Shaping a minibinder against a bacterial NADPH-dependent FMN reductase

The target, an NADPH-dependent FMN reductase, has this sequence: MKIIAILGSPRAKSNSTALAKTILSATAEKGAEIQEFQLNKLNYKGCQACETCKTKLDRCVLKDDLTVVLDAIREADAVIFASPNYFGEVSGQFKTFFDRTYSFLDPDFSSRLQPGKTSVFIFSQGQPSLEIYADVYPRYEMWLSRYGFSKKHLLRMNGPRPADSAASRSDLIDQARKIAESLMA

The starting design is a 92-residue minibinder: QRREAERQRRLEEARRLIQEARDEIDELAAANNNPSSYSAALRGINARQNAGSALDDLEEAIEEGEVDDLDVVRAKLREILRAVGILDYDFQ

The site on the target comprises a strand (Q35 to Q38), helical residues (N40, K41, D65, V68, D71, A72) and loop residues (A12, K13, L42, N43, K63, D64). The binder meets it mainly with its second helix. All structures and binding effects described here are computed, and none is measured. Each step makes substitutions in the binder and compares the variant with the parent, the best design up to that point.

Step 1 is E60K, at a second-helix glutamate that forms a salt bridge with target K13. Predicted binding is weaker. The new lysine sits close to K13, so an attraction probably becomes a repulsion. The parent keeps E60.

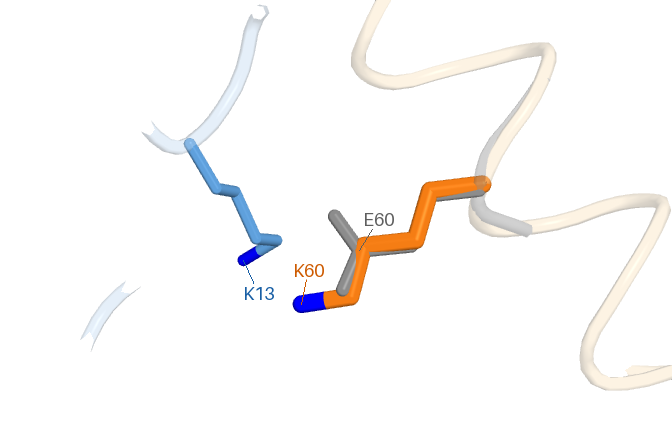
E60K beside target K13, with the old side chain gray, the new one orange and the target blue. Only one of the repeated predictions is pictured each time, with dashes for its possible hydrogen bonds; the text goes by what most predictions agree on, which may be fewer bonds.

Step 2 combines A29L, Y38L and Q49Y. In the first helix, A29 grazes target N43. In the second, Y38 rests on target V68 and D71, while Q49 lies against target F37, Q38 and L42 and hydrogen-bonds to the backbone of E36 and Q38. Predicted affinity falls sharply, and the variant is dropped. It cannot be placed reliably on the target. Tyrosine may be unable to copy glutamine's backbone bonds, but any of the substitutions could be responsible.

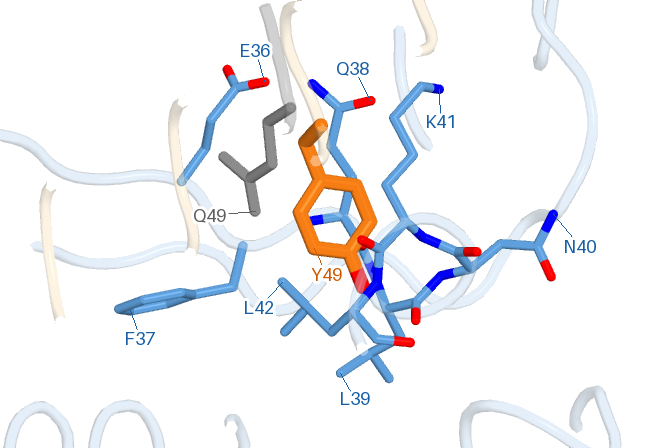
Q49Y, with the variant overlaid on the earlier design's pose, near target E36 to L42.

Step 3 brings N33R in the loop between the helices, and A41G and S53D in the second helix. The old residues make only glancing contacts with the target: N33 with K63, A41 with V68, and S53 with Q38 and K41. The combination is predicted to boost binding and becomes the parent. R33 hydrogen-bonds to target N43 and lies against K63 and D64, while G41 still only grazes V68. D53 hydrogen-bonds to target Q38 and forms a salt bridge with K41. These gains plausibly outweigh the like charges nearby, target K45 for R33 and target E36 for D53, though the credit cannot be divided.

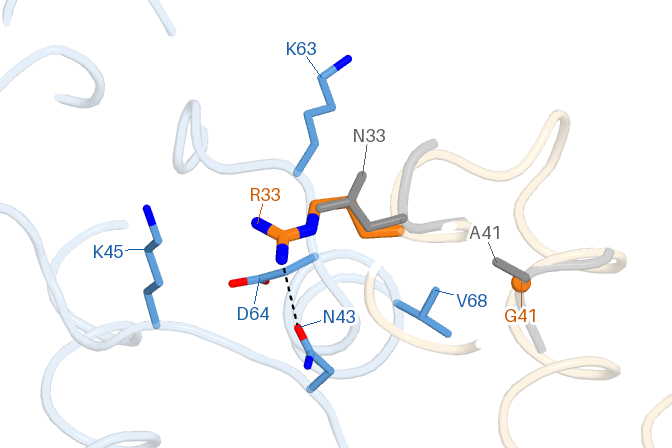
N33R and A41G with target N43, K45, K63, D64 and V68.

Step 4 tries D56N, where the aspartate touches target A12 and pairs with K41. The substitution is predicted to be deleterious. Asparagine keeps the A12 contact but loses the salt bridge, and some packing shifts around binder A29 and Q49. Because the two side chains are so similar in shape, the missing charge is the likely cause. D56 stays.

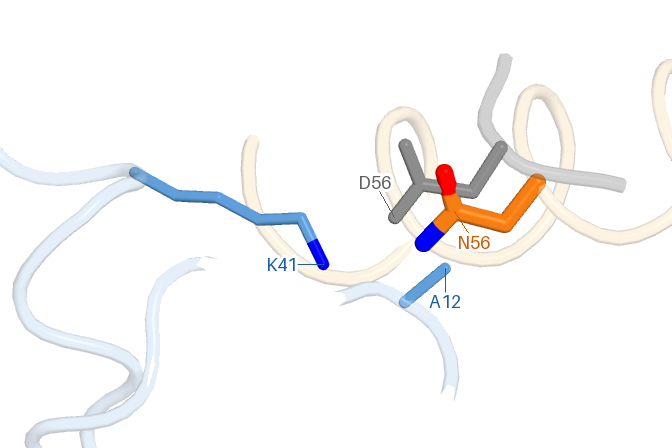
D56N next to target A12 and K41.

Step 5 makes D26M, N34D and Y38R. First-helix D26 brushes target N43, loop residue N34 brushes K63, and Y38 covers V68, D71 and A72. Predicted binding is about the same, so the parent stands. M26 settles against target K41, L42 and N43 and makes a backbone hydrogen bond with N43, whereas D34 and R38 hold no lasting contact. A gain in one place may be cancelling a loss in another.

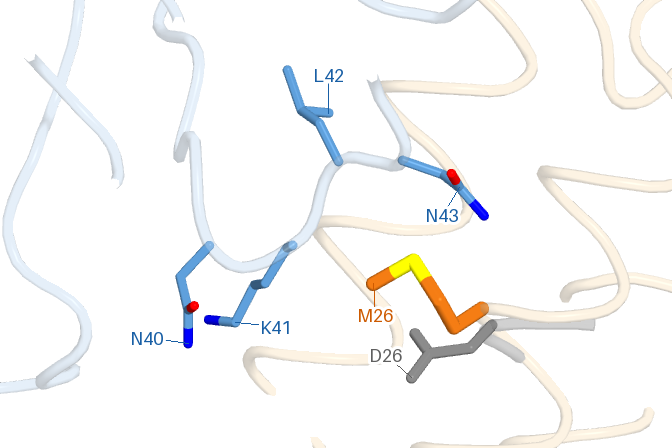
D26M alongside target N40 to N43.

Step 6 is E20Q, at a first-helix position with no stable target contact. It is predicted to be neutral and is not kept. Glutamine also stays clear of the target, which probably explains the indifference, although binder R33 slips off target K63.

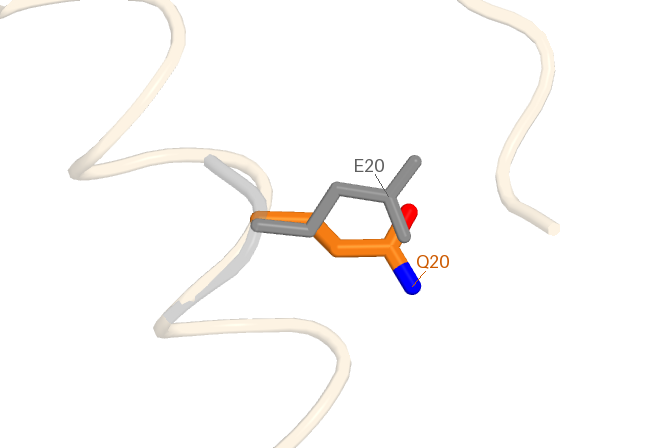
E20Q, with no target residue near enough to draw.

Step 7 tests N34D alone, replacing the asparagine that brushes target K63. Predicted affinity is essentially unchanged, and the parent remains. D34 now lies against K63 while binder R33 loses that contact, so one loop residue may simply stand in for the other.

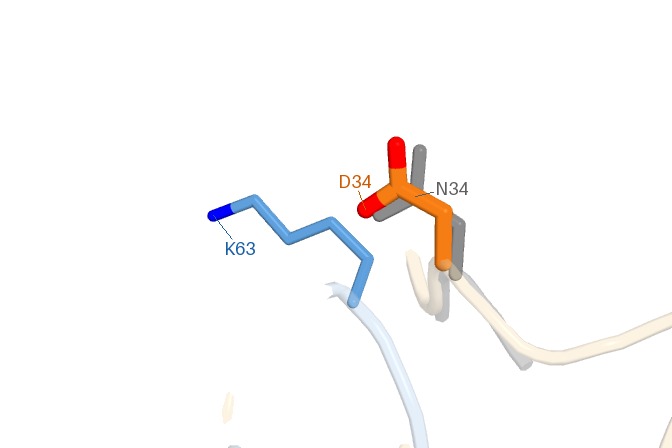
N34D beside target K63.

In step 8, I45L alters a second-helix residue nestled among target F37, L42, D65 and V68. The variant is predicted to bind more weakly, so I45 stays. Leucine reaches the same residues, and the contacts alone do not explain the loss. Isoleucine branches closer to the backbone and may fit this largely hydrophobic patch better.

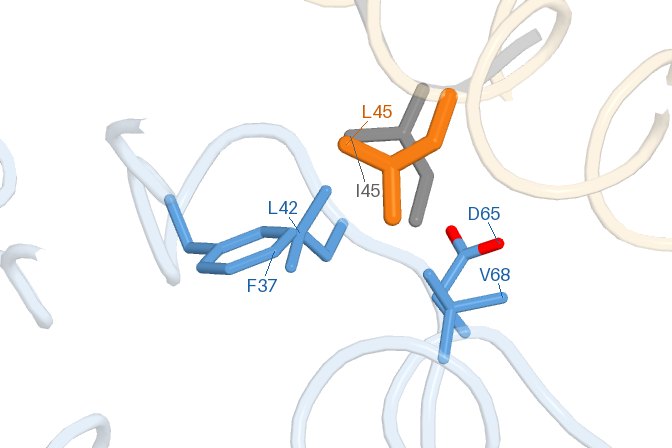
I45L among target F37, L42, D65 and V68.

Step 9 is A29K, at an alanine that now rests on target N43. This is predicted to diminish binding and is discarded. Yet K29 touches target K41 and N43 and makes a backbone hydrogen bond with N43, while binder N34 takes over from R33 at target K63. Extra contacts need not help: accommodating a long, positive side chain near target K41 may cost more than they return.

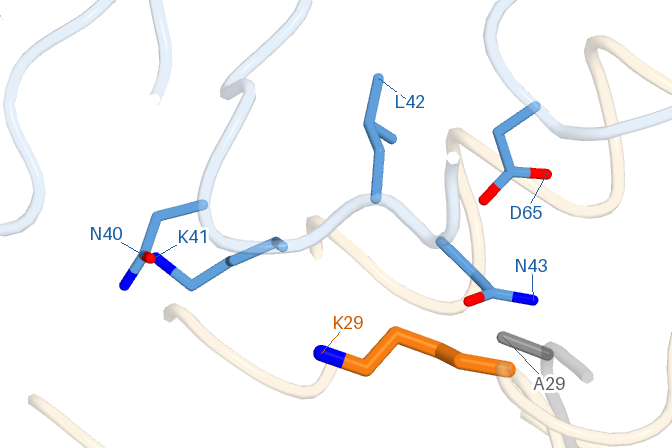
A29K near target N40 to N43 and D65.

Step 10 joins A30G, G52T and D53L. First-helix A30 skims target N43, second-helix G52 skims K41, and D53 bonds to Q38 and K41. Predicted binding is much weaker, and the parent is retained. G30 still skims N43 and T52 presses against K41, but L53 only grazes target A12 and Q38. Binder A29, R33 and Q49 also lose some packing. Losing the polar bonds of D53 is a plausible cause, though glycine may also destabilize the first helix.

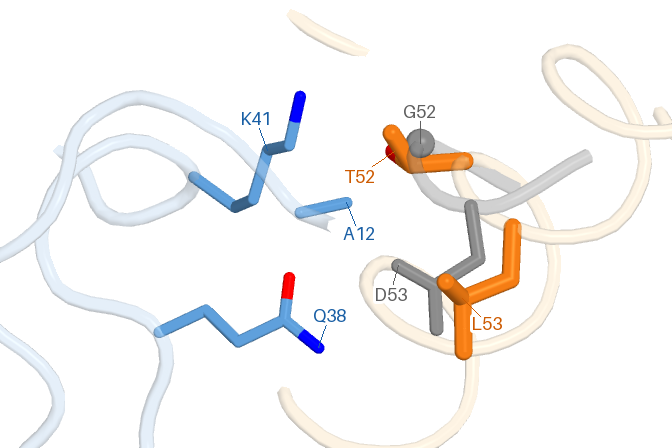
D53L and G52T with target A12, Q38 and K41.

Step 11 changes the middle of the second helix with I45P, R48K and Q49S. I45 fills the patch around target F37 and V68, R48 forms a salt bridge with target D65, and Q49 bonds to the strand's backbone. The set is predicted to be strongly deleterious and is dropped. No dependable binding arrangement emerges. Proline tends to disrupt helices, and serine may be too short to reach the strand, but their effects are not separated here.

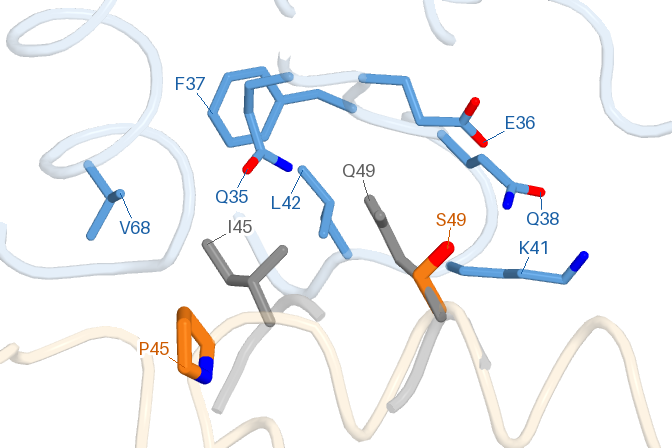
Q49S and I45P, with the variant overlaid on the earlier design's pose, near target Q35 to Q38, K41, L42 and V68.

Step 12 makes D26M by itself, at the aspartate that brushes target N43. Predicted affinity rises, and this variant becomes the parent. M26 lies against target L42 and N43 and makes a backbone hydrogen bond with N43. A flexible, nonpolar side chain probably suits the leucine's surface better than a short, charged one. This supports the idea that the other substitutions in step 5 masked a gain.

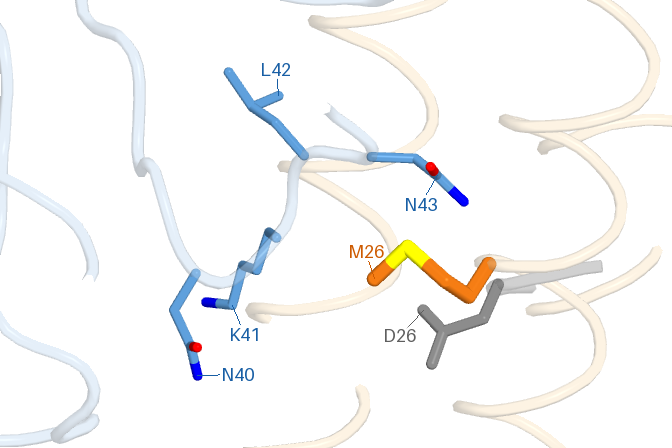
D26M on its own, beside target N40 to N43.

Step 13 repeats E20Q on the new parent, where E20 still sits away from the interface. Predicted binding hardly moves. Q20 finds no partner either, so the charge here appears unimportant, and E20 remains.

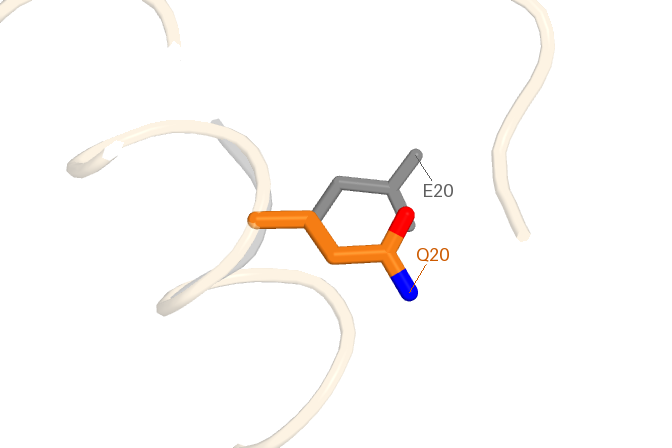
E20Q in the M26 design, with no target residue in range.

Step 14 groups E20Q, N34D and Y38R. E20 is off the interface, N34 rests on target K63, and Y38 covers target V68, D71 and A72. The variant is predicted to bind more weakly and is set aside. None of the new residues keeps a steady hold on the target. Since E20Q and N34D were each predicted to be neutral alone, suspicion falls on Y38R, which removes a broad ring from a partly nonpolar surface. It is not tested alone, however.

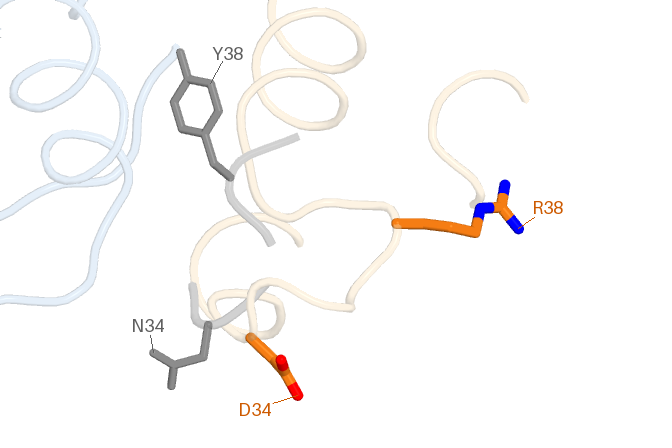
Y38R and N34D, with the old binder overlaid on the new pose and no target residue close enough to show.

Step 15 is A29Y, at an alanine lightly touching target N43 and D65. Predicted affinity falls, so A29 stays. The tyrosine makes no persistent target contact. Together with A29K, this suggests that larger side chains are hard to accommodate here.

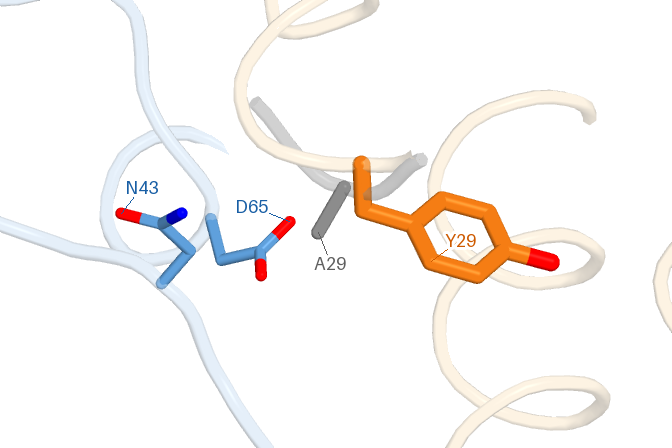
A29Y near target N43 and D65.

Step 16 combines R33Q, G52D and D56E. R33 lies against target K63, G52 skims K41, and D56 touches A12 and pairs with K41. These are predicted to diminish binding greatly and are not kept. Q33 contacts target D64 instead, D52 meets K41, and E56 keeps the salt bridge but leaves A12. Binder M26 also loses its hold on target L42 and N43. That distant loss suggests the binder shifts, with no single substitution clearly to blame.

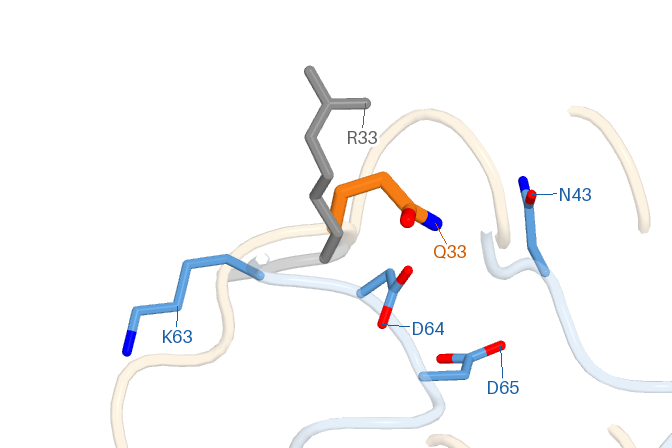
R33Q with target N43, K63, D64 and D65.

Step 17 shortens a second-helix residue with L42V. The binder's leucine lies against target Q35, F37 and V68. The change is predicted to be neutral, and the parent is kept. Valine only grazes Q35 and V68 and no longer reaches F37, so this packing may contribute less than it appears to.

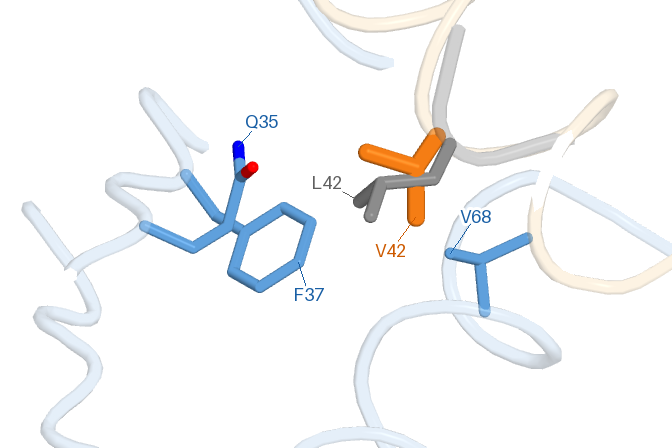
Binder L42V facing target Q35, F37 and V68.

Step 18 is N32Q, at a first-helix asparagine with no lasting target contact. Predicted binding is about level, and the substitution is not adopted. Glutamine does not engage the target either, which is the likely reason.

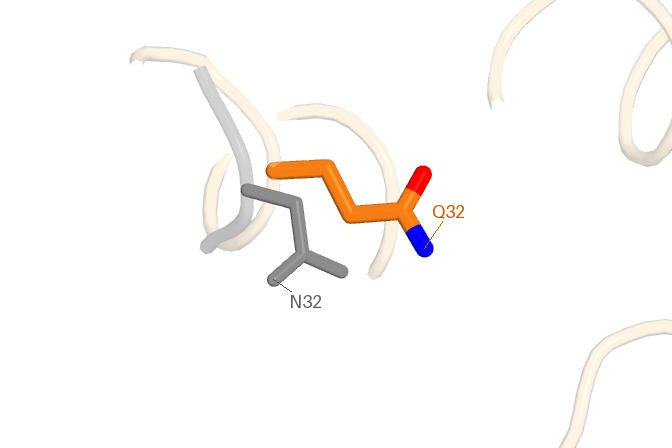
N32Q, with no target residue nearby.

The best design overall is the step 12 variant, carrying D26M, N33R, A41G and S53D. It is predicted to bind more tightly than the starting design, with a confidently modelled interface. Its sequence is: QRREAERQRRLEEARRLIQEARDEIMELAAANRNPSSYSAGLRGINARQNAGDALDDLEEAIEEGEVDDLDVVRAKLREILRAVGILDYDFQ

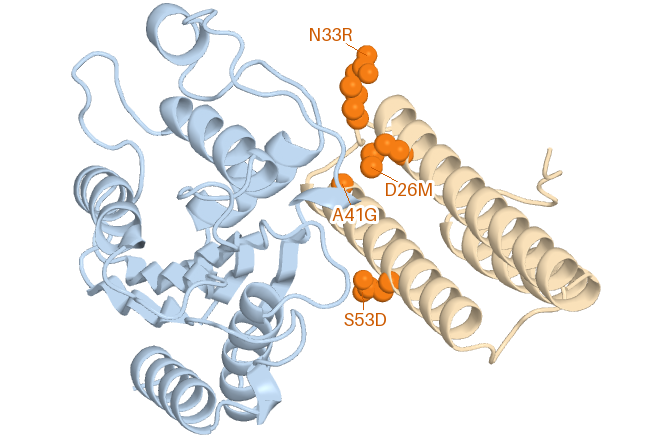
The final complex, with the target pale blue, the binder pale orange and side chains that differ from the start as orange spheres.

The predictions favor a binder whose second helix offers acidic side chains to the target's lysines: E60 for K13, and D56 and probably D53 for K41. At the center they favor isoleucine over leucine at binder position 45, against target F37, L42, D65 and V68. Around it, the modelled interface uses Q49 to bond to the strand's backbone, N46 to bond to target Q35, R48 to pair with target D65, and the Y38 ring to cover target V68, D71 and A72, though none of these is tested alone. From the first helix, methionine is favored at position 26, against target L42 and N43, with a small residue at 29. The loop's R33 and N34 rest on target K63.

Binder positions 20, 32, 34 and 42 appear to tolerate the conservative changes tried. The predictions argue against reversing the charge at 60, removing it at 56, or enlarging 29, and, less directly, against stripping the polar bonds from 49 and 53 or putting proline in the binding helix.